Scientist: The target is the CRISPR-associated endoribonuclease Cas2 from Campylobacter: MRYLICYDIENSKNRTKLFERLKDFGLLAVQKSVFYGELSRADKLAIKELLSKYCAKSDKAIIASVNLDFNDTLGYTKECFESKIYEII

The starting binder is a nanobody, numbered sequentially along its chain: QVQLVESGGGLVQAGDSLRLSCAASGRTSSIYVVAWFRQAPGKEREFVAAIGWSFGSTYYADSVRGRFTISKDNAKNTVNLRMNSLKSEDTAIYYCAAIGEEFRGGAERPSRYIYWGQGTQVTVSS

Backbone model:
Amino acid sequence: MRYLICYDIENSKNRTKLFERLKDFGLLAVQKSVFYGELSRADKLAIKELLSKYCAKSDKAIIASVNLDFNDTLGYTKECFESKIYEII
Amino acid sequence: QVQLVESGGGLVQAGDSLRLSCAASGRTSSIYVVAWFRQAPGKEREFVAAIGWSFGSTYYADSVRGRFTISKDNAKNTVNLRMNSLKSEDTAIYYCAAIGEEFRGGAERPSRYIYWGQGTQVTVSS
């Protein structure tokens, strides 16, 4: 299933660590604090746990299932959303 | 830094129920996911069910969905697997496994898990 994962984290050290950890799941950083990609339901369990680890009390995050239409995007190519295979290997 | 101990295995008849427990100790706050795997004779370990440590979200393999229930007792740091309507093909060694911050996807893959219990035998006779 396809997801957007968005977060608003004040602490820059935690924000940087979360960014690298989300890349480890094979998710694509599509904006500074926005990741996109496919997750199994089992992997979604781990993503929520990961977000809670790096979000302080005042921080926020969203996991949203999406059907992304590339015609509704600006500044992206289809290639931007297709590099996922290289990260899995 | 995390220790897991399974219990509750045994010999039962087809159609029976059985409850497995996985007691976690050590740095349990570092756990992200606990999963049950099983290994039948002559087969590789296969995924059974998983639970998120903090939020209790669950996921099941197709072969057990509707028959097995994974749950967590927060007071005891124990993950349970209640197995109903047992079949002979459920005969296996059942392993509890956990992973934390090392996790990078593949929650259904045994090779992704760092901490393992010793296993408990479940035998279902017809």

None of these binders has been made or assayed; the structures and binding effects are all predictions.

The first step is G105P in CDR3, where the glycine only grazes target F25 and D43. Is that neutral for binding?

Colleague: No, it's predicted to be beneficial, and this becomes the reference, our best design so far. Proline rests against target F25. Binder F103 gains contact with target I47 and L50, and binder E108 hydrogen-bonds to target S40, while binder R104 leaves target D24. The ring probably adds nonpolar contact and steadies the loop.

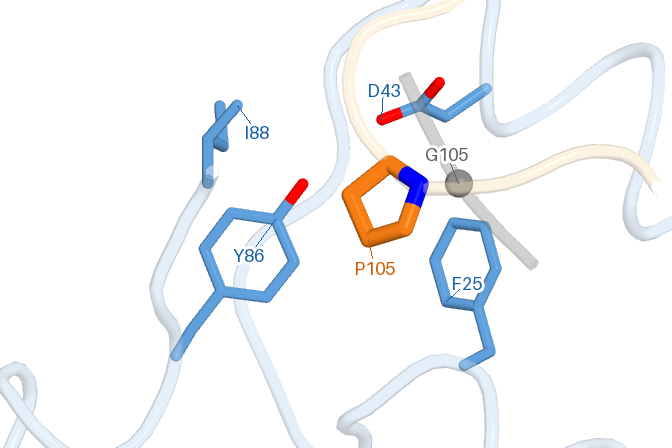
G105P near target F25 and D43, with the old side chain gray, the new one orange and target residues blue. These views use one predicted model apiece and draw its polar contacts as dashes; the description keeps to bonds found in a majority of the models.

Scientist: T58 in CDR2 just brushes target L45. In what direction, if any, would T58M move binding?

Colleague: Predicted binding stays about where it is, so we keep threonine. Methionine hardly reaches L45 either, which suggests that extra length here adds little.

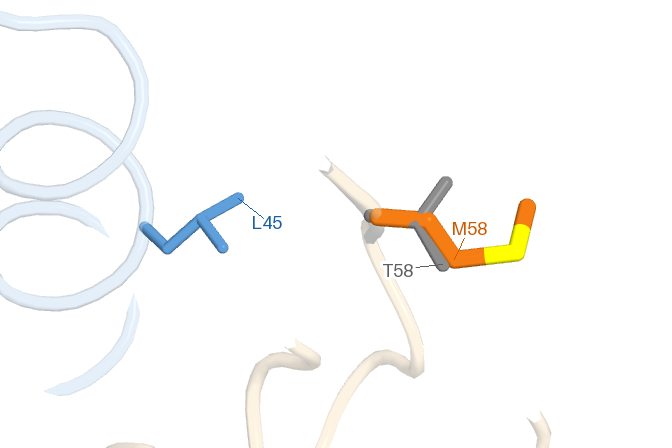
T58M beside target L45.

Scientist: G52 in CDR2 makes glancing contact with target L45 and E49. Estimate whether G52K improves, impairs or maintains binding.

Colleague: It's expected to impair binding severely, so glycine stays. No reliable bound arrangement emerges, leaving no new contacts to read. My inference is that lysine is too large for a spot where neighbouring binder residues hydrogen-bond to target E49.

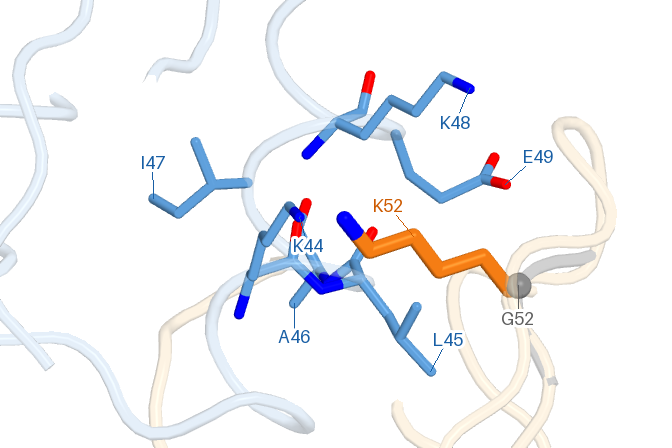
G52K laid onto the reference pose, near target L45, K48 and E49.

Scientist: Y59 in CDR2 lies against target R41 and A42. Say we put in Y59W. Gain, loss or no real change?

Colleague: A large predicted loss, and the edit is dropped. Tryptophan touches the same pair, and binder S57 meets target L45, but binder E108 loses hydrogen bonds to target S40 and the A42 backbone. The bigger ring may disturb how the neighbouring CDR3 sits.

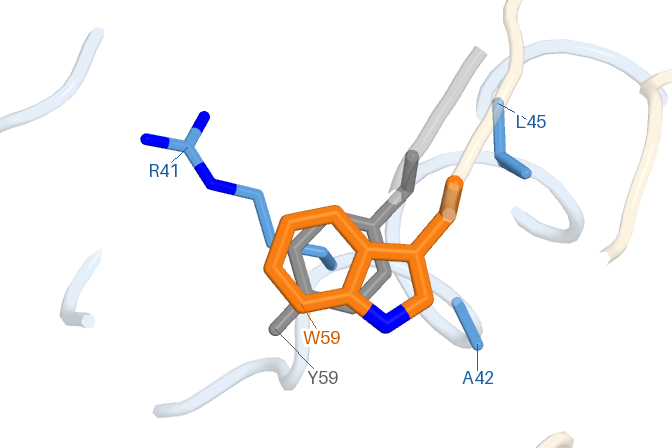
Y59W with target R41, A42 and L45.

Scientist: E101 in CDR3 hydrogen-bonds through its backbone to target R21. Is E101Q a neutral change?

Colleague: No, it's predicted to be detrimental, so glutamate remains. The backbone bond survives, but binder E108 again loses its bonds to target S40 and A42. Removing a negative charge near the target's arginine plausibly costs some attraction.

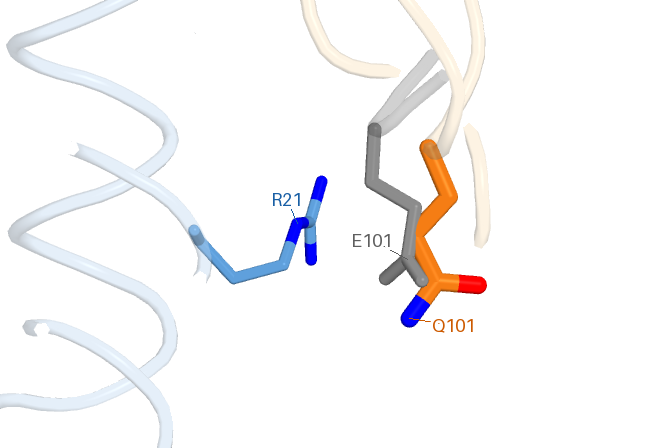
E101Q beside target R21.

Scientist: E101D keeps the charge of that glutamate by target R21, on a shorter side chain. Which way would binding move, if at all?

Colleague: Downward in the prediction, so the reference stands. The bond to R21 persists, binder Y32 gains one to it too, and binder S57 meets target L45. However, binder F103 leaves target I47, and binder E108 loses its bond to target A42. Together, the two edits suggest that glutamate's reach and charge both matter.

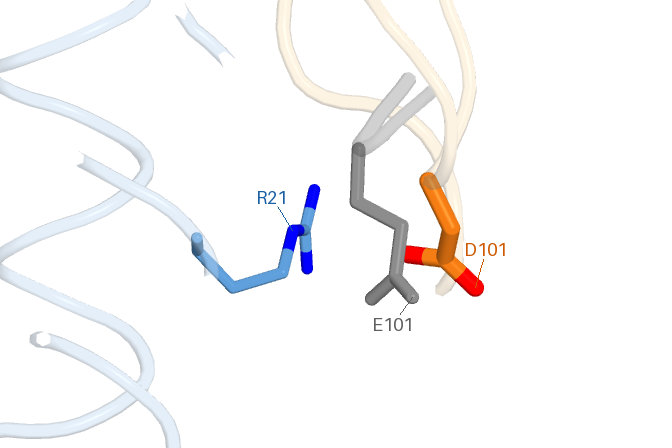
E101D beside target R21.

Scientist: Back to binder Y59, resting on target R41 and A42. Would you estimate that Y59N improves, impairs or maintains binding?

Colleague: It's expected to maintain it, and the reference is unchanged. Asparagine keeps contact with R41 while giving up A42, so the aromatic ring appears dispensable.

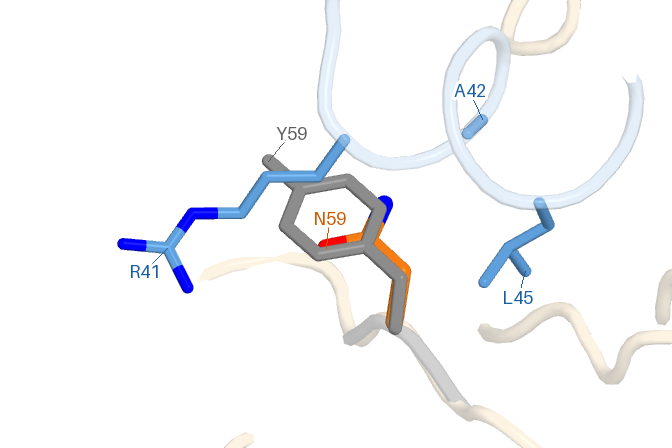
Y59N with target R41, A42 and L45.

Scientist: Suppose we replace that same tyrosine, against target R41 and A42, through Y59K. Gain, loss or no real change?

Colleague: A heavy predicted loss, so we discard it. The complex can't be modelled with confidence. One plausible cause is repulsion between lysine and the positively charged target R41.

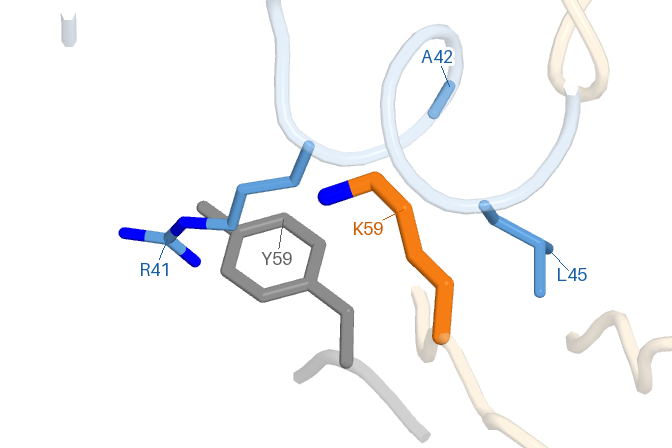
Y59K with target R41, A42 and L45.

Scientist: Binder P105 sits against target F25. Is P105M neutral as far as binding goes?

Colleague: No, the computed effect is detrimental, and proline stays. Methionine touches target F25 and G26 and forms a backbone-to-backbone hydrogen bond with F25, while binder S57 meets target L45. Yet binder F103 loses target I47, and binder E108 loses its bonds to target S40 and A42. Added local contact apparently can't replace the loop shape that proline supports.

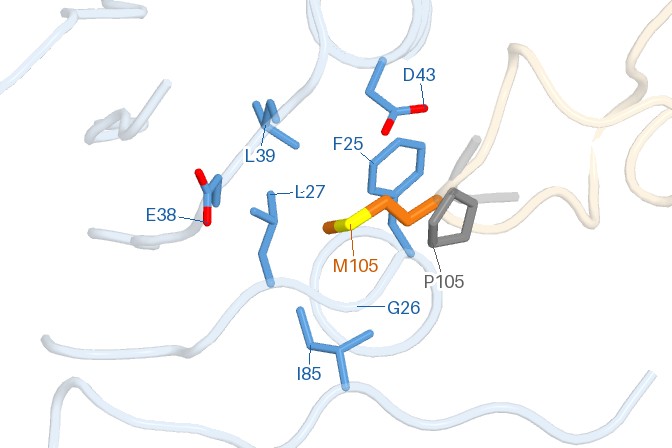
P105M near target F25, G26 and D43.

Scientist: R112 in CDR3 has no consistent contact with the target. In what direction, if any, does R112N take binding?

Colleague: Downward, as modelled, so arginine is retained. Asparagine makes no lasting contact either. Binder S57 gains target L45 and binder E108 loses its bond to target A42, but the contacts don't really explain this result.

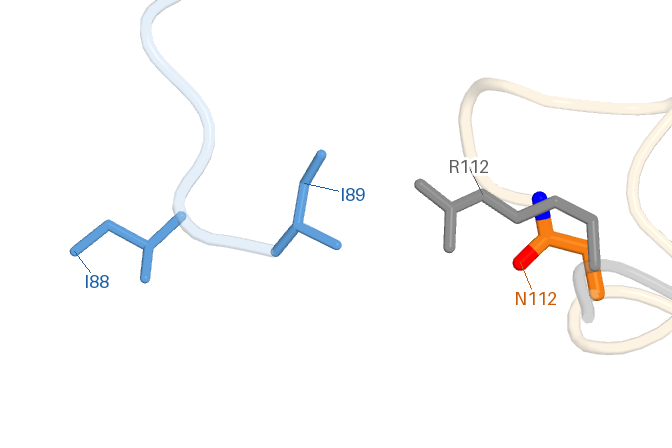
R112N with target I88 and I89.

Scientist: The reference still has Y59 against target R41 and A42. Estimate whether Y59V improves, impairs or maintains binding.

Colleague: It's predicted to improve binding, making G105P+Y59V the reference. Valine touches both residues and also target L45, as does binder S57. Target R41 gains a hydrogen bond from the backbone of binder Y60 and a salt bridge with binder D62. A compact nonpolar group probably fits here more closely than a ring or a polar side chain. Binder E108 loses its hold on target A42 here too, so that loss alone is unlikely to explain the earlier setbacks.

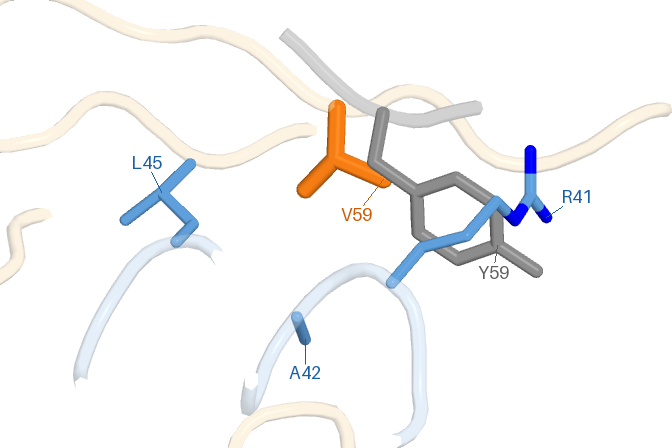
Y59V with target R41, A42 and L45.

Scientist: F55 in CDR2 now leans on target K48, with its backbone bonded to target E49. Say we introduce F55L. Gain, loss or no real change?

Colleague: A predicted gain, and the reference becomes G105P+Y59V+F55L. Leucine keeps the backbone bond and nestles against target K48, E49 and S52, although binder Y60 loses its bond to target R41. A smaller, branched side chain may follow this helix surface better than a flat ring.

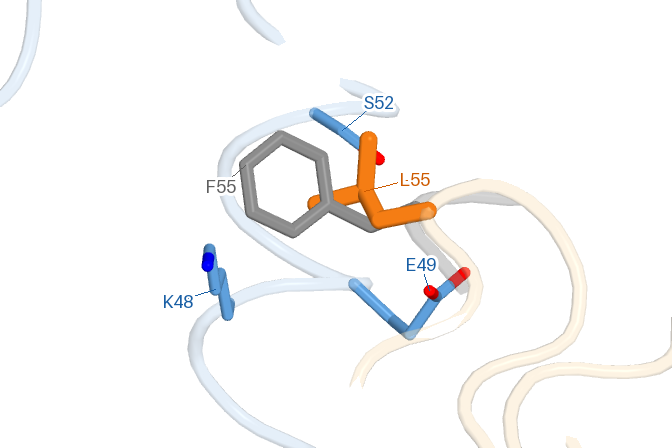
F55L with target K48, E49 and S52.

Scientist: A107 in CDR3 contacts target A42 and D43, and its backbone hydrogen-bonds to D43. Is A107L neutral?

Colleague: Yes, about neutral in the prediction, so alanine stays. Leucine keeps the A42 contact and the hydrogen bond but no longer packs against D43, while binder Y60 regains its bond to target R41. The backbone may matter more here than the side chain.

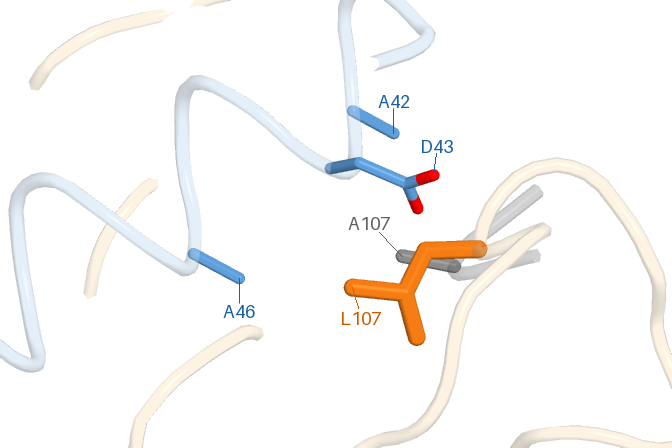
A107L with target A42, D43 and A46.

Scientist: Binder G52 still only skims target L45 and E49. Where, if anywhere, would G52A move binding?

Colleague: Predicted binding goes down, and we keep glycine. Alanine does press against both residues, but binder W53 loses its backbone bond to target E49, binder L55 stops packing against E49, and binder S57 leaves target L45. Even a methyl group seems to wedge the loop away, which fits the lysine result.

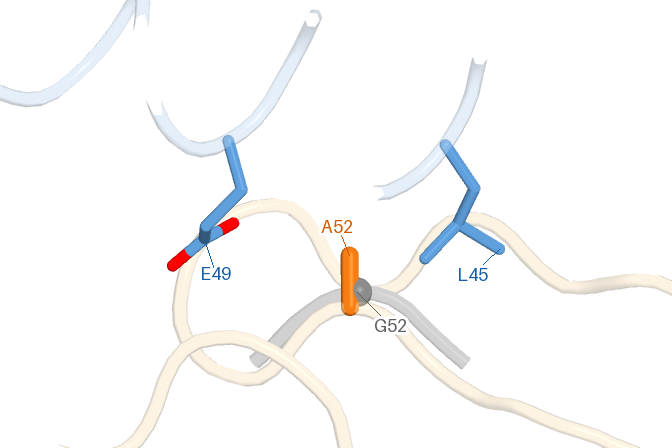
G52A with target L45 and E49.

Scientist: G56 in CDR2 has only marginal contact with target E49. Does G56F improve, impair or maintain binding, in your estimate?

Colleague: It's expected to maintain it, so the reference holds. Phenylalanine scarcely meets E49 either. The ring presumably points away from the interface.

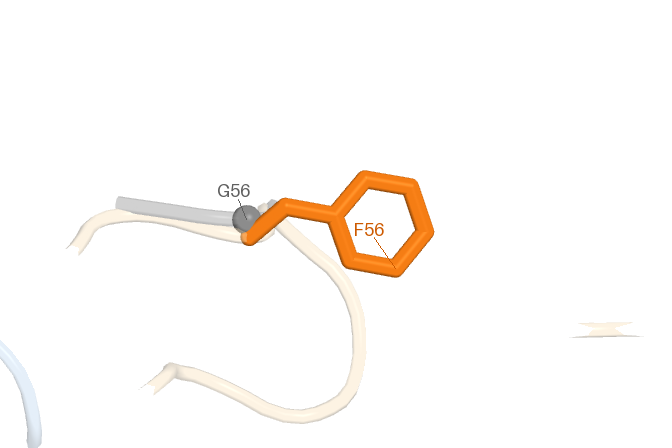
G56F, with no target residue close enough to be drawn.

Scientist: Binder P105 still rests on target F25. Say we restore the starting residue with P105G. Gain, loss or no real change?

Colleague: A large predicted loss, so proline is kept. Glycine again only grazes target F25 and D43, and binder F103 loses target I47. That supports the idea that proline both supplies contact and positions F103.

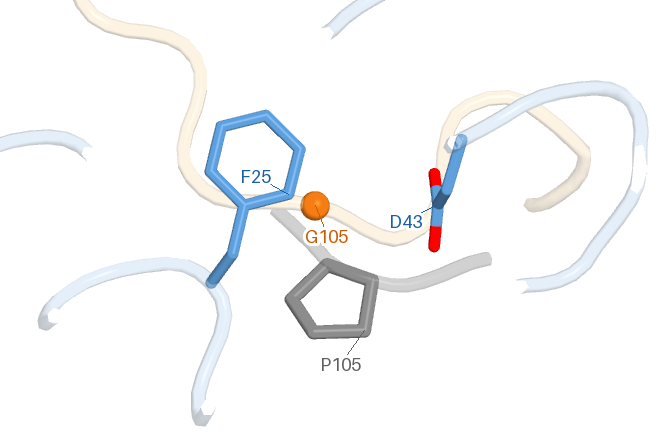
P105G with target F25 and D43.

Scientist: Which design comes out best overall?

Colleague: F55L+Y59V+G105P. It has a confidently modelled interface and is predicted to bind far better than the starting nanobody.

Its sequence is: QVQLVESGGGLVQAGDSLRLSCAASGRTSSIYVVAWFRQAPGKEREFVAAIGWSLGSTVYADSVRGRFTISKDNAKNTVNLRMNSLKSEDTAIYYCAAIGEEFRPGAERPSRYIYWGQGTQVTVSS

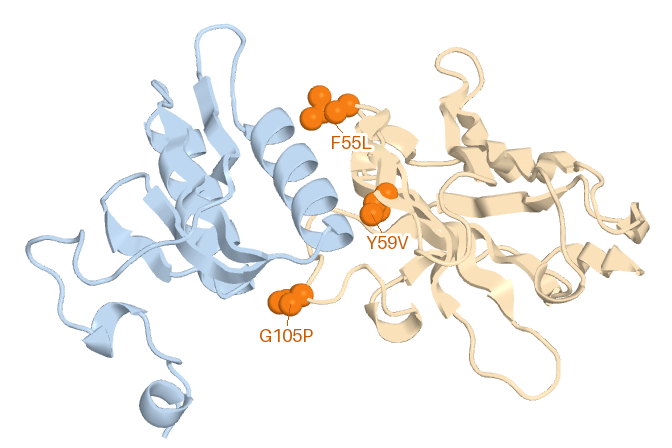
The final complex, with the target pale blue, the binder pale orange and the side chains of F55L+Y59V+G105P as orange spheres.

Scientist: So what does this target want from a binder?

Colleague: The predictions favor compact nonpolar side chains along the target helix running from R41 to Y54. In CDR2, that means valine at 59 against target R41, A42 and L45, and leucine at 55 against target K48, E49 and S52. Glycine at binder position 52 appears to leave room for the backbone of residues 53 to 55 to bond with target E49. Binder Y32 and V33 in CDR1 also cover this helix, though no step probes them.

In CDR3, they favor proline at 105 against target F25, with binder F103 reaching target F25, A46, I47 and L50. Glutamate is preferred at binder position 101, which bonds to target R21 and Y54 in the final model, while the binder backbone at 106 and 107 holds target D43.

They argue against adding a side chain at binder position 52, placing tryptophan or lysine at 59, shortening or neutralizing E101, replacing P105, or making R112N. The larger side chains tried at 56, 58 and 107 bring no predicted benefit, so a close fit that preserves the neighbouring contacts seems to count for more than added bulk.